# Substitutions in a minibinder against a Peptoniphilus metal-dependent hydrolase

The target was a metal-dependent hydrolase from Peptoniphilus.

Target sequence: MKVQFIHHSSYRIETADRVLVFDYTEGPLDLPTDKAIYFVATHGHGDHFNPEIYRHRDRAQYILSFDIDDPIEDAHILHTDETIEVDGMVFHGFGSTDEGLSILVEIDGKTIYHSGDLNFWLWPRYSAEDIEAMAQDFMREADKAAAFAPIDVVMGIVDPRMKDFYYLSSEYFLRKLKPRHFFPLHLWGDFPLSQAFRDKFEEAYATEIHSLKEDGEVFDINIQ

Starting binder sequence: MSEEEREFERRAEAAIREYGPNSPDALAEFFRLVVEFKREHGLPDISAAEVLEQYSEAADRRLR

Folding the sequences together gives this model.
């Protein structure tokens, strides 16, 4: 399996016969002509969704969160707590602490999770009550995916705007989802923060924690 | 120092010990305890930034 970090929250997952592209907005887009192509969007915010993906409508399928406006006619729409099947893949829509969904995909006996904007958000304007409610909402939605633990690939938020607590959400993913491989997203170009996250947790968990150095980086992983 | 404050500190330290200082579980419990204490004593709102600072100090004591 190949995993490519494209940009920001966008990842490309390549199997023997399929390519899944999550939350594409911009950056390199390698679409092999001999594989089936699937675009997956967790929500409609501009840092997770770009309608430019629709230029591939003649060969690709689209799995789109319910919150995306004006979806292409043949798109598969996924709702919170809904499960849909597309070409033998099973997509599970779980909630978010922002817009849209966190998504788990069952493909070829493997599990792939993209957090979308499911995060422990710690905005300066929040009260203590707001933070407590945020924590409960975050853990509730993450626990839905934990029913599938151990998950083969987890793509989760590591966001420098959370400052000293940048790691909270993805520590929970490591501990509860028990991923074989973890990939950071939502870095806002702060790639050194992904290395800091790996350094902090690599001895505490069996997970192979990946760090990023640049857009377009490709990882060959063995999920056997 | 009041008995209520000592009890708050004991519960906060217990949560950090149970879940670890880096877990959202420990932070969630710490925030829940702050909200509970504030409500029970009629105290004014406290900013999330102040609570996070108190949490960081408690977690650092645990690690030493």

All structures and effects on binding were computational predictions, and none was measured.

## Design 1: Asn22Asp, Pro24Ile and Val35Ile

Versus the starting binder, the design with Asn22Asp, Pro24Ile and Val35Ile was predicted to bind far better. Asp22 kept the asparagine's hydrogen bond to target Tyr167 and replaced its hydrogen bond to Lys200 with a salt bridge. In binder helix 2, Pro24 had rested against target Phe120, Leu168 and Tyr172; isoleucine gave up Leu168 but reached the nonpolar Ala135, Phe138 and Met139. Further along that helix, Ile35 added target Glu132 to the valine's contacts with Ala128 and Glu129. Charge pairing and fuller hydrophobic burial may both have contributed. This design became the current lead.

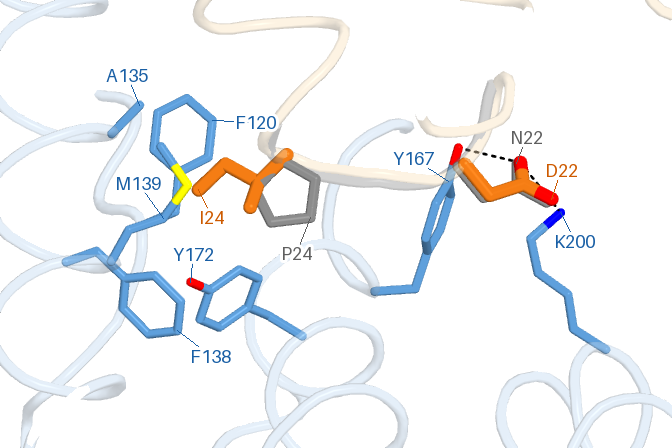
Pro24Ile and Asn22Asp with target Phe120, Ala135, Phe138, Met139, Tyr167, Tyr172 and Lys200, showing old side chains in gray, new ones in orange and target residues in blue. Only one of the repeated predictions is pictured each time, with dashes for its possible hydrogen bonds; the description keeps to bonds found in a majority of the models.

## Design 2: Glu36Gln and Leu52Ala

The variant with Glu36Gln and Leu52Ala showed reduced predicted binding relative to the current lead. Binder position 36 made no persistent target contact in either form. In helix 3, Leu52 had touched target Ile131 and Phe165, whereas alanine reached only Phe165. Binder Asp25 also lost its packing against target Tyr172, as did binder Ala48 against target Ser127. The shorter side chain at 52 probably left a hydrophobic patch underfilled.

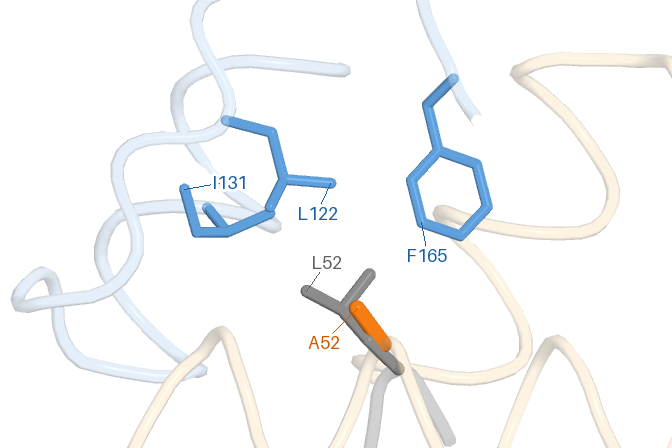
Leu52Ala beside target Leu122, Ile131 and Phe165.

## Design 3: Asp22Val and Ala48Tyr

Together, Asp22Val and Ala48Tyr appeared strongly detrimental to modelled binding. Valine in the binder loop could form neither the hydrogen bond to target Tyr167 nor the salt bridge with Lys200. In helix 3, Tyr48 exchanged the alanine's contact with target Ser127 for Leu122, Trp123, Pro124 and Ile131, including a hydrogen bond to the Leu122 backbone. The lost polar pairing, the added bulk or both may have been responsible.

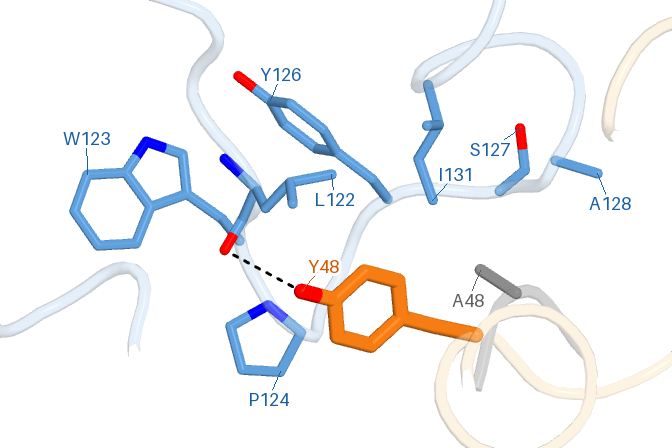
Ala48Tyr among target Leu122, Trp123, Pro124, Ser127 and Ile131.

## Design 4: Ile35Lys and Leu52Tyr

With Ile35Lys and Leu52Tyr, the binder's predicted grip on the target loosened greatly. Lys35 formed a salt bridge with target Glu132 but lost the isoleucine's packing against Ala128 and Glu132. Tyr52 kept target Ile131 and Phe165 and added Leu122, while binder Ala48 traded target Ser127 for a backbone hydrogen bond with Tyr126. These contacts did not readily explain so large a decline.

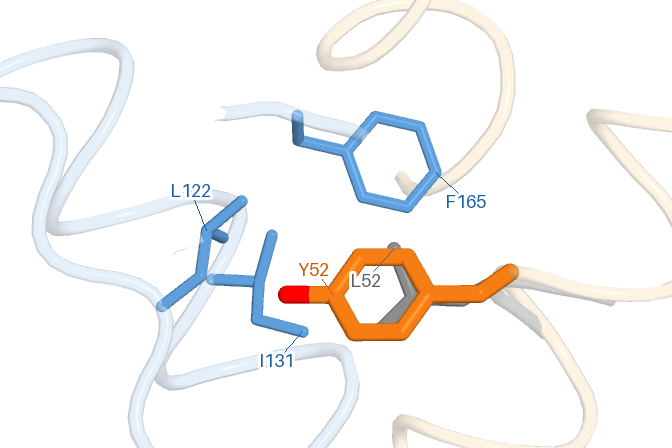
Leu52Tyr with target Leu122, Ile131 and Phe165.

## Design 5: Ala12Gly, Leu27Val and Leu52Ala

The computed effect of Ala12Gly, Leu27Val and Leu52Ala on binding was negative. Binder position 12 had no regular target contact, although glycine could have destabilized helix 1. In helix 2, Val27 retained the leucine's contacts with target Phe120 and Phe165 and added Leu168. Ala52 again failed to reach target Ile131. Designs 2 and 5 shared Leu52Ala, which made it a plausible cause, though it was never tested alone.

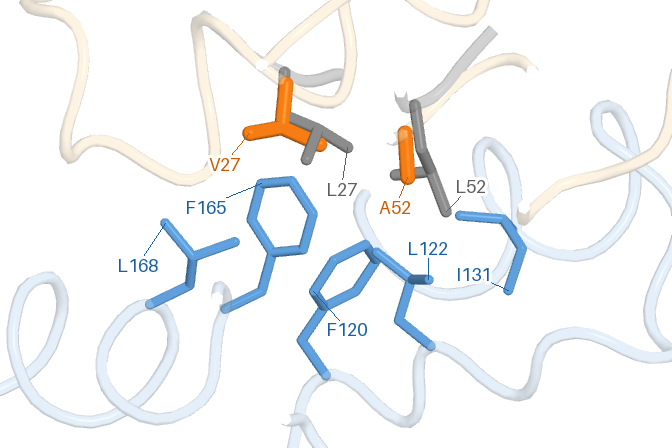
Leu27Val and Leu52Ala with target Phe120, Leu122, Ile131, Phe165 and Leu168.

## Design 6: Pro21Trp, Ser23Ile and Ala48Val

Versus the current lead, the design with Pro21Trp, Ser23Ile and Ala48Val was predicted to bind far worse. In the binder loop, Pro21 had only grazed target Tyr167, and Ser23 had brushed target Leu168, Glu171 and Arg175. Binder Ala48 had rested on target Ser127. All three substitutions added bulk, but the variant could not be placed reliably on the target, so the cause remained unresolved.

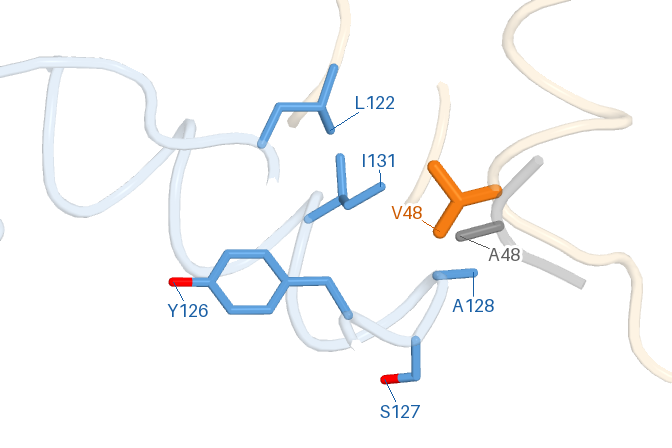
Ala48Val, overlaid on the current lead's pose, with target Leu122, Tyr126, Ser127, Ala128 and Ile131.

## Design 7: Ile46Leu and Leu52Glu

The variant with Ile46Leu and Leu52Glu showed sharply reduced predicted binding. Binder loop position 46 stayed at the fringe of the interface, near target Ala128. Glu52 kept target Phe165 but lost Ile131 and brought its carboxylate close to Asp164. Repulsion between like charges, together with poorer hydrophobic contact, was a likely explanation.

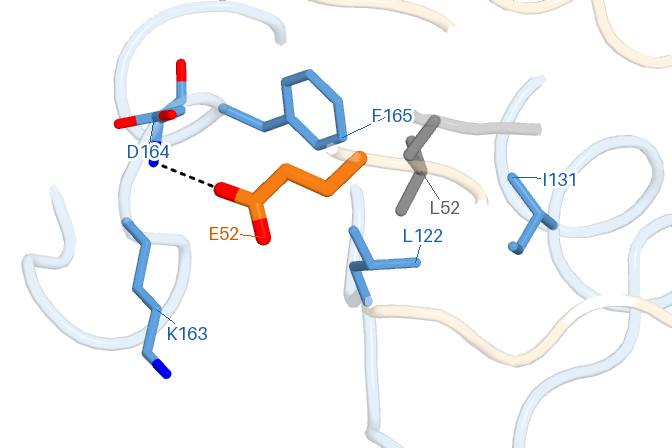
Leu52Glu near target Ile131, Asp164 and Phe165.

## Design 8: Asp22Glu, Ile35Val and Ala48Ile

Asp22Glu, Ile35Val and Ala48Ile jointly appeared highly detrimental to computed binding. The longer Glu22 preserved the salt bridge with target Lys200 but lost the Tyr167 hydrogen bond and the Phe201 contact, suggesting that reach mattered as well as charge. Val35 no longer touched target Glu132, and Ile48 met target Pro124 and Ile131 in place of Ser127. Any of these changes could have contributed.

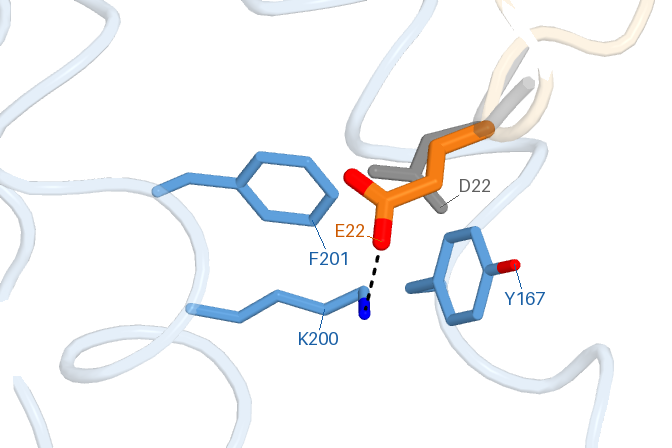
Asp22Glu with target Tyr167, Lys200 and Phe201.

## Design 9: Arg32Ser and Ala48Phe

The modelled grip of the variant with Arg32Ser and Ala48Phe loosened markedly. Arg32, in binder helix 2, had made only glancing contact with target Glu132, and binder Ala48 had lain against target Ser127. The variant's placement was too uncertain to assign new contacts. The result was consistent with poor tolerance of bulk at position 48, although a role for Arg32 could not be excluded.

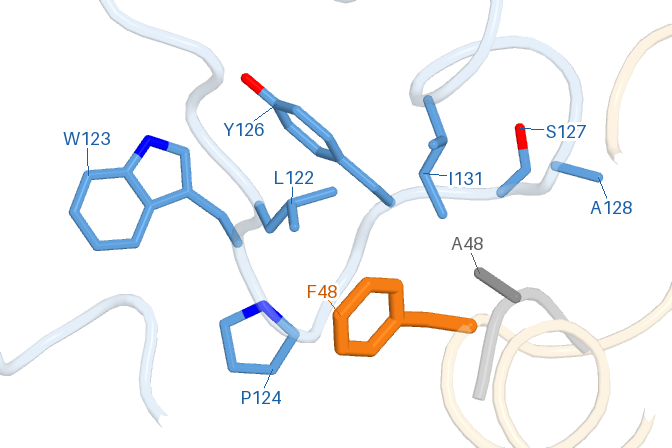
Ala48Phe with target Leu122, Trp123, Pro124, Tyr126, Ser127 and Ile131.

## Design 10: Ile24Val, Ala48Arg and Ser56Asp

The predicted effect of Ile24Val, Ala48Arg and Ser56Asp on binding was strongly negative. Val24 kept most of the isoleucine's hydrophobic partners but fell short of target Tyr172. Arg48 left target Ser127 for Leu122, Trp123, Pro124 and Ile131, hydrogen bonding to the backbone of Leu122 and Trp123. In helix 3, Asp56 lost the serine's faint contact with target Phe165. As in design 3, extra contacts from a large residue at 48 did not bring a better design.

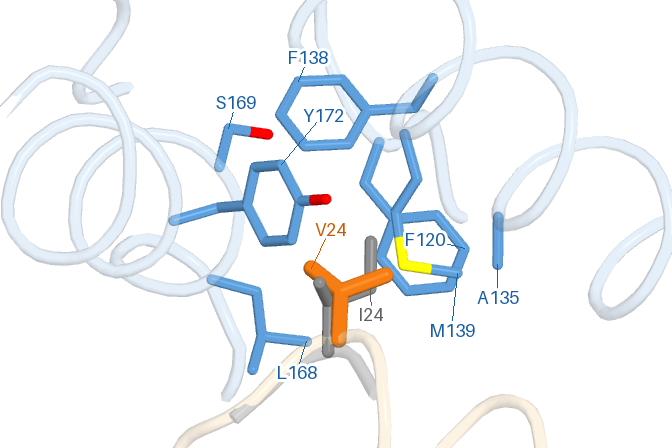
Ile24Val among target Phe120, Ala135, Phe138, Met139 and Tyr172.

## Design 11: Ile24Pro and Asp25Glu

Versus the current lead, the design with Ile24Pro and Asp25Glu was expected to bind worse. The restored Pro24 regained target Leu168 but lost Ala135 and Phe138. Its neighbor Glu25 kept the aspartate's contact with target Tyr172 and salt bridge with Arg175, and added Met139. Because position 25 retained its interactions, the loss of isoleucine was the likelier cause.

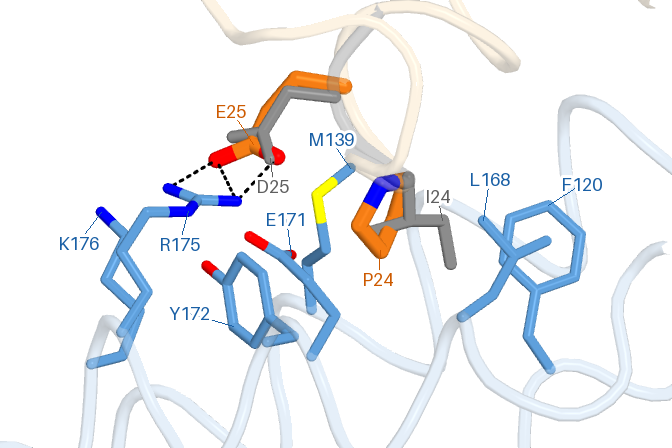
Ile24Pro and Asp25Glu with target Phe120, Met139, Leu168, Tyr172 and Arg175.

## Design 12: Asp25Leu and Ile35Leu

The variant with Asp25Leu and Ile35Leu showed essentially unchanged predicted binding. Leu25 gave up the salt bridge with target Arg175, kept Tyr172 and gained Met139, while binder Tyr19 formed a backbone hydrogen bond to target Arg175. Leu35 touched target Ala128, Glu129 and Glu132, just as isoleucine had. The salt bridge therefore seemed replaceable. Design 1 remained the current lead.

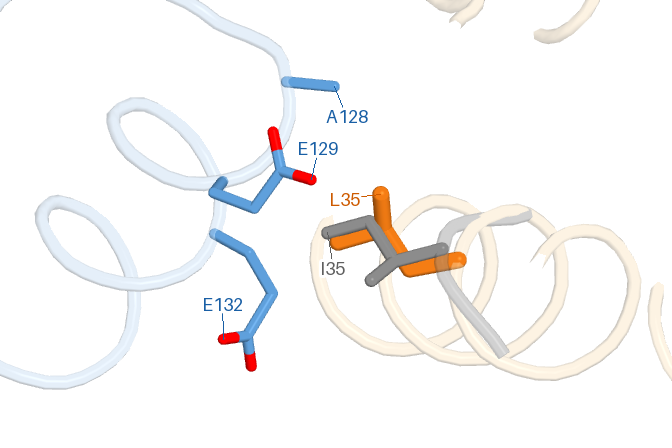
Ile35Leu against target Ala128, Glu129 and Glu132.

## Design 13: Asp25Ile, Leu27Tyr and Phe31Asp

In combination, Asp25Ile, Leu27Tyr and Phe31Asp appeared severely detrimental to predicted binding, and no dependable arrangement of the complex emerged. Along binder helix 2, Asp25 had paired with target Arg175, Leu27 had lain against target Phe120 and Phe165, and Phe31 had covered target Ala128, Ile131 and Glu132. Tyrosine may have crowded the phenylalanines, and Asp31 would have put a charge near nonpolar and acidic target residues, but neither explanation could be checked against contacts.

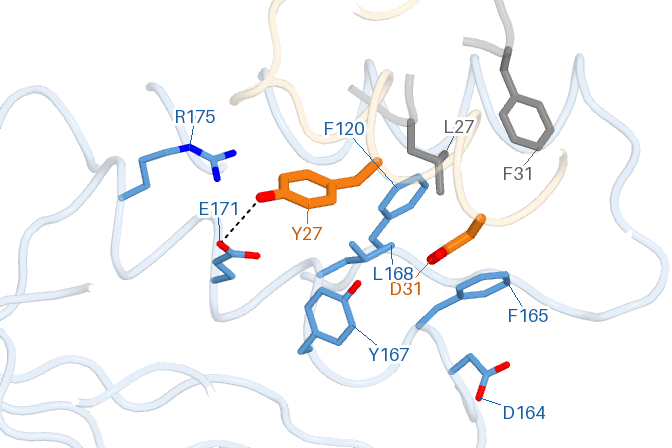
Leu27Tyr and Phe31Asp with target Phe120, Asp164, Phe165, Tyr167 and Leu168.

## Design 14: Ser23Leu and Leu52Ile

With Ser23Leu and Leu52Ile, the computed grip on the target loosened drastically. Binder Ser23 had sat at the edge of the interface, and binder Leu52 had contacted target Ile131 and Phe165. The variant had no trustworthy position on the target, so contacts offered no explanation. As in design 6, a larger hydrophobic residue at 23 may have disturbed the loop, or the β-branched isoleucine may have fitted poorly at 52.

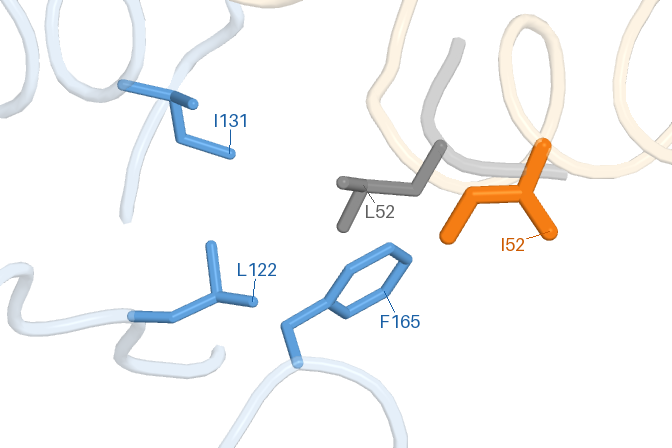
Leu52Ile, overlaid on the current lead's pose, with target Leu122, Ile131 and Phe165.

## Design 15: Asp25Ile and Ala48Gly

The predicted effect of Asp25Ile and Ala48Gly on binding was positive. Ile25 stayed against target Tyr172 without the Arg175 salt bridge, and binder Tyr19 again made a backbone hydrogen bond to that arginine. Gly48 replaced the contact with target Ser127 with a backbone-to-backbone hydrogen bond to Tyr126, while binder Tyr55 lost target Phe165. Removing the methyl group may have eased the approach of the two backbones. However, Ala48 had made the same bond in designs 4 and 5, so the bond alone did not ensure a gain. Both substitutions were carried forward, and neither could be credited separately.

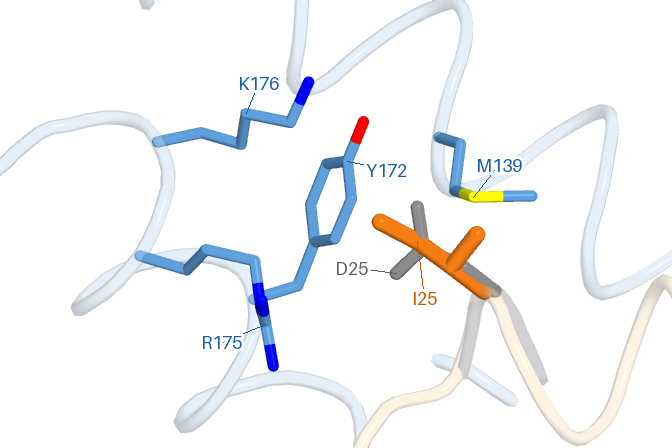
Asp25Ile with target Met139, Tyr172, Arg175 and Lys176.

## Final design and target preferences

Design 15 was the best overall, carrying Asn22Asp, Pro24Ile, Asp25Ile, Val35Ile and Ala48Gly. It was predicted to bind far better than the starting binder, and its interface was modelled with confidence.

Final binder sequence: MSEEEREFERRAEAAIREYGPDSIIALAEFFRLVIEFKREHGLPDISGAEVLEQYSEAADRRLR

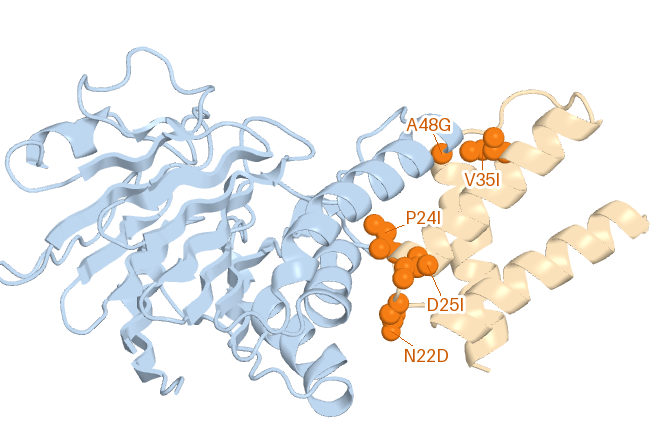
The final complex, with the target in pale blue, the binder in pale orange and side chains that differ from the start as orange spheres.

The predictions favored a mostly hydrophobic binder face, although each preference was inferred from combined substitutions. Binder Ile24 filled the target patch around Phe120, Phe138 and Met139, and binder Leu27, Phe31 and Leu52 together covered target Phe120, Ile131 and Phe165. Isoleucine or leucine suited binder positions 25 and 35, with no charge required at 25. Around this face, the predictions favored aspartate at binder position 22, engaging target Tyr167 and Lys200, and glycine at binder position 48, beside the target Tyr126 backbone.

They disfavored designs with anything larger than alanine at 48, any tested replacement of Leu52, a smaller residue at 24, valine or glutamate at 22, or bulky hydrophobic residues at 23. They also weighed against designs that put a charge into the binder's nonpolar face at positions 31, 35 or 52.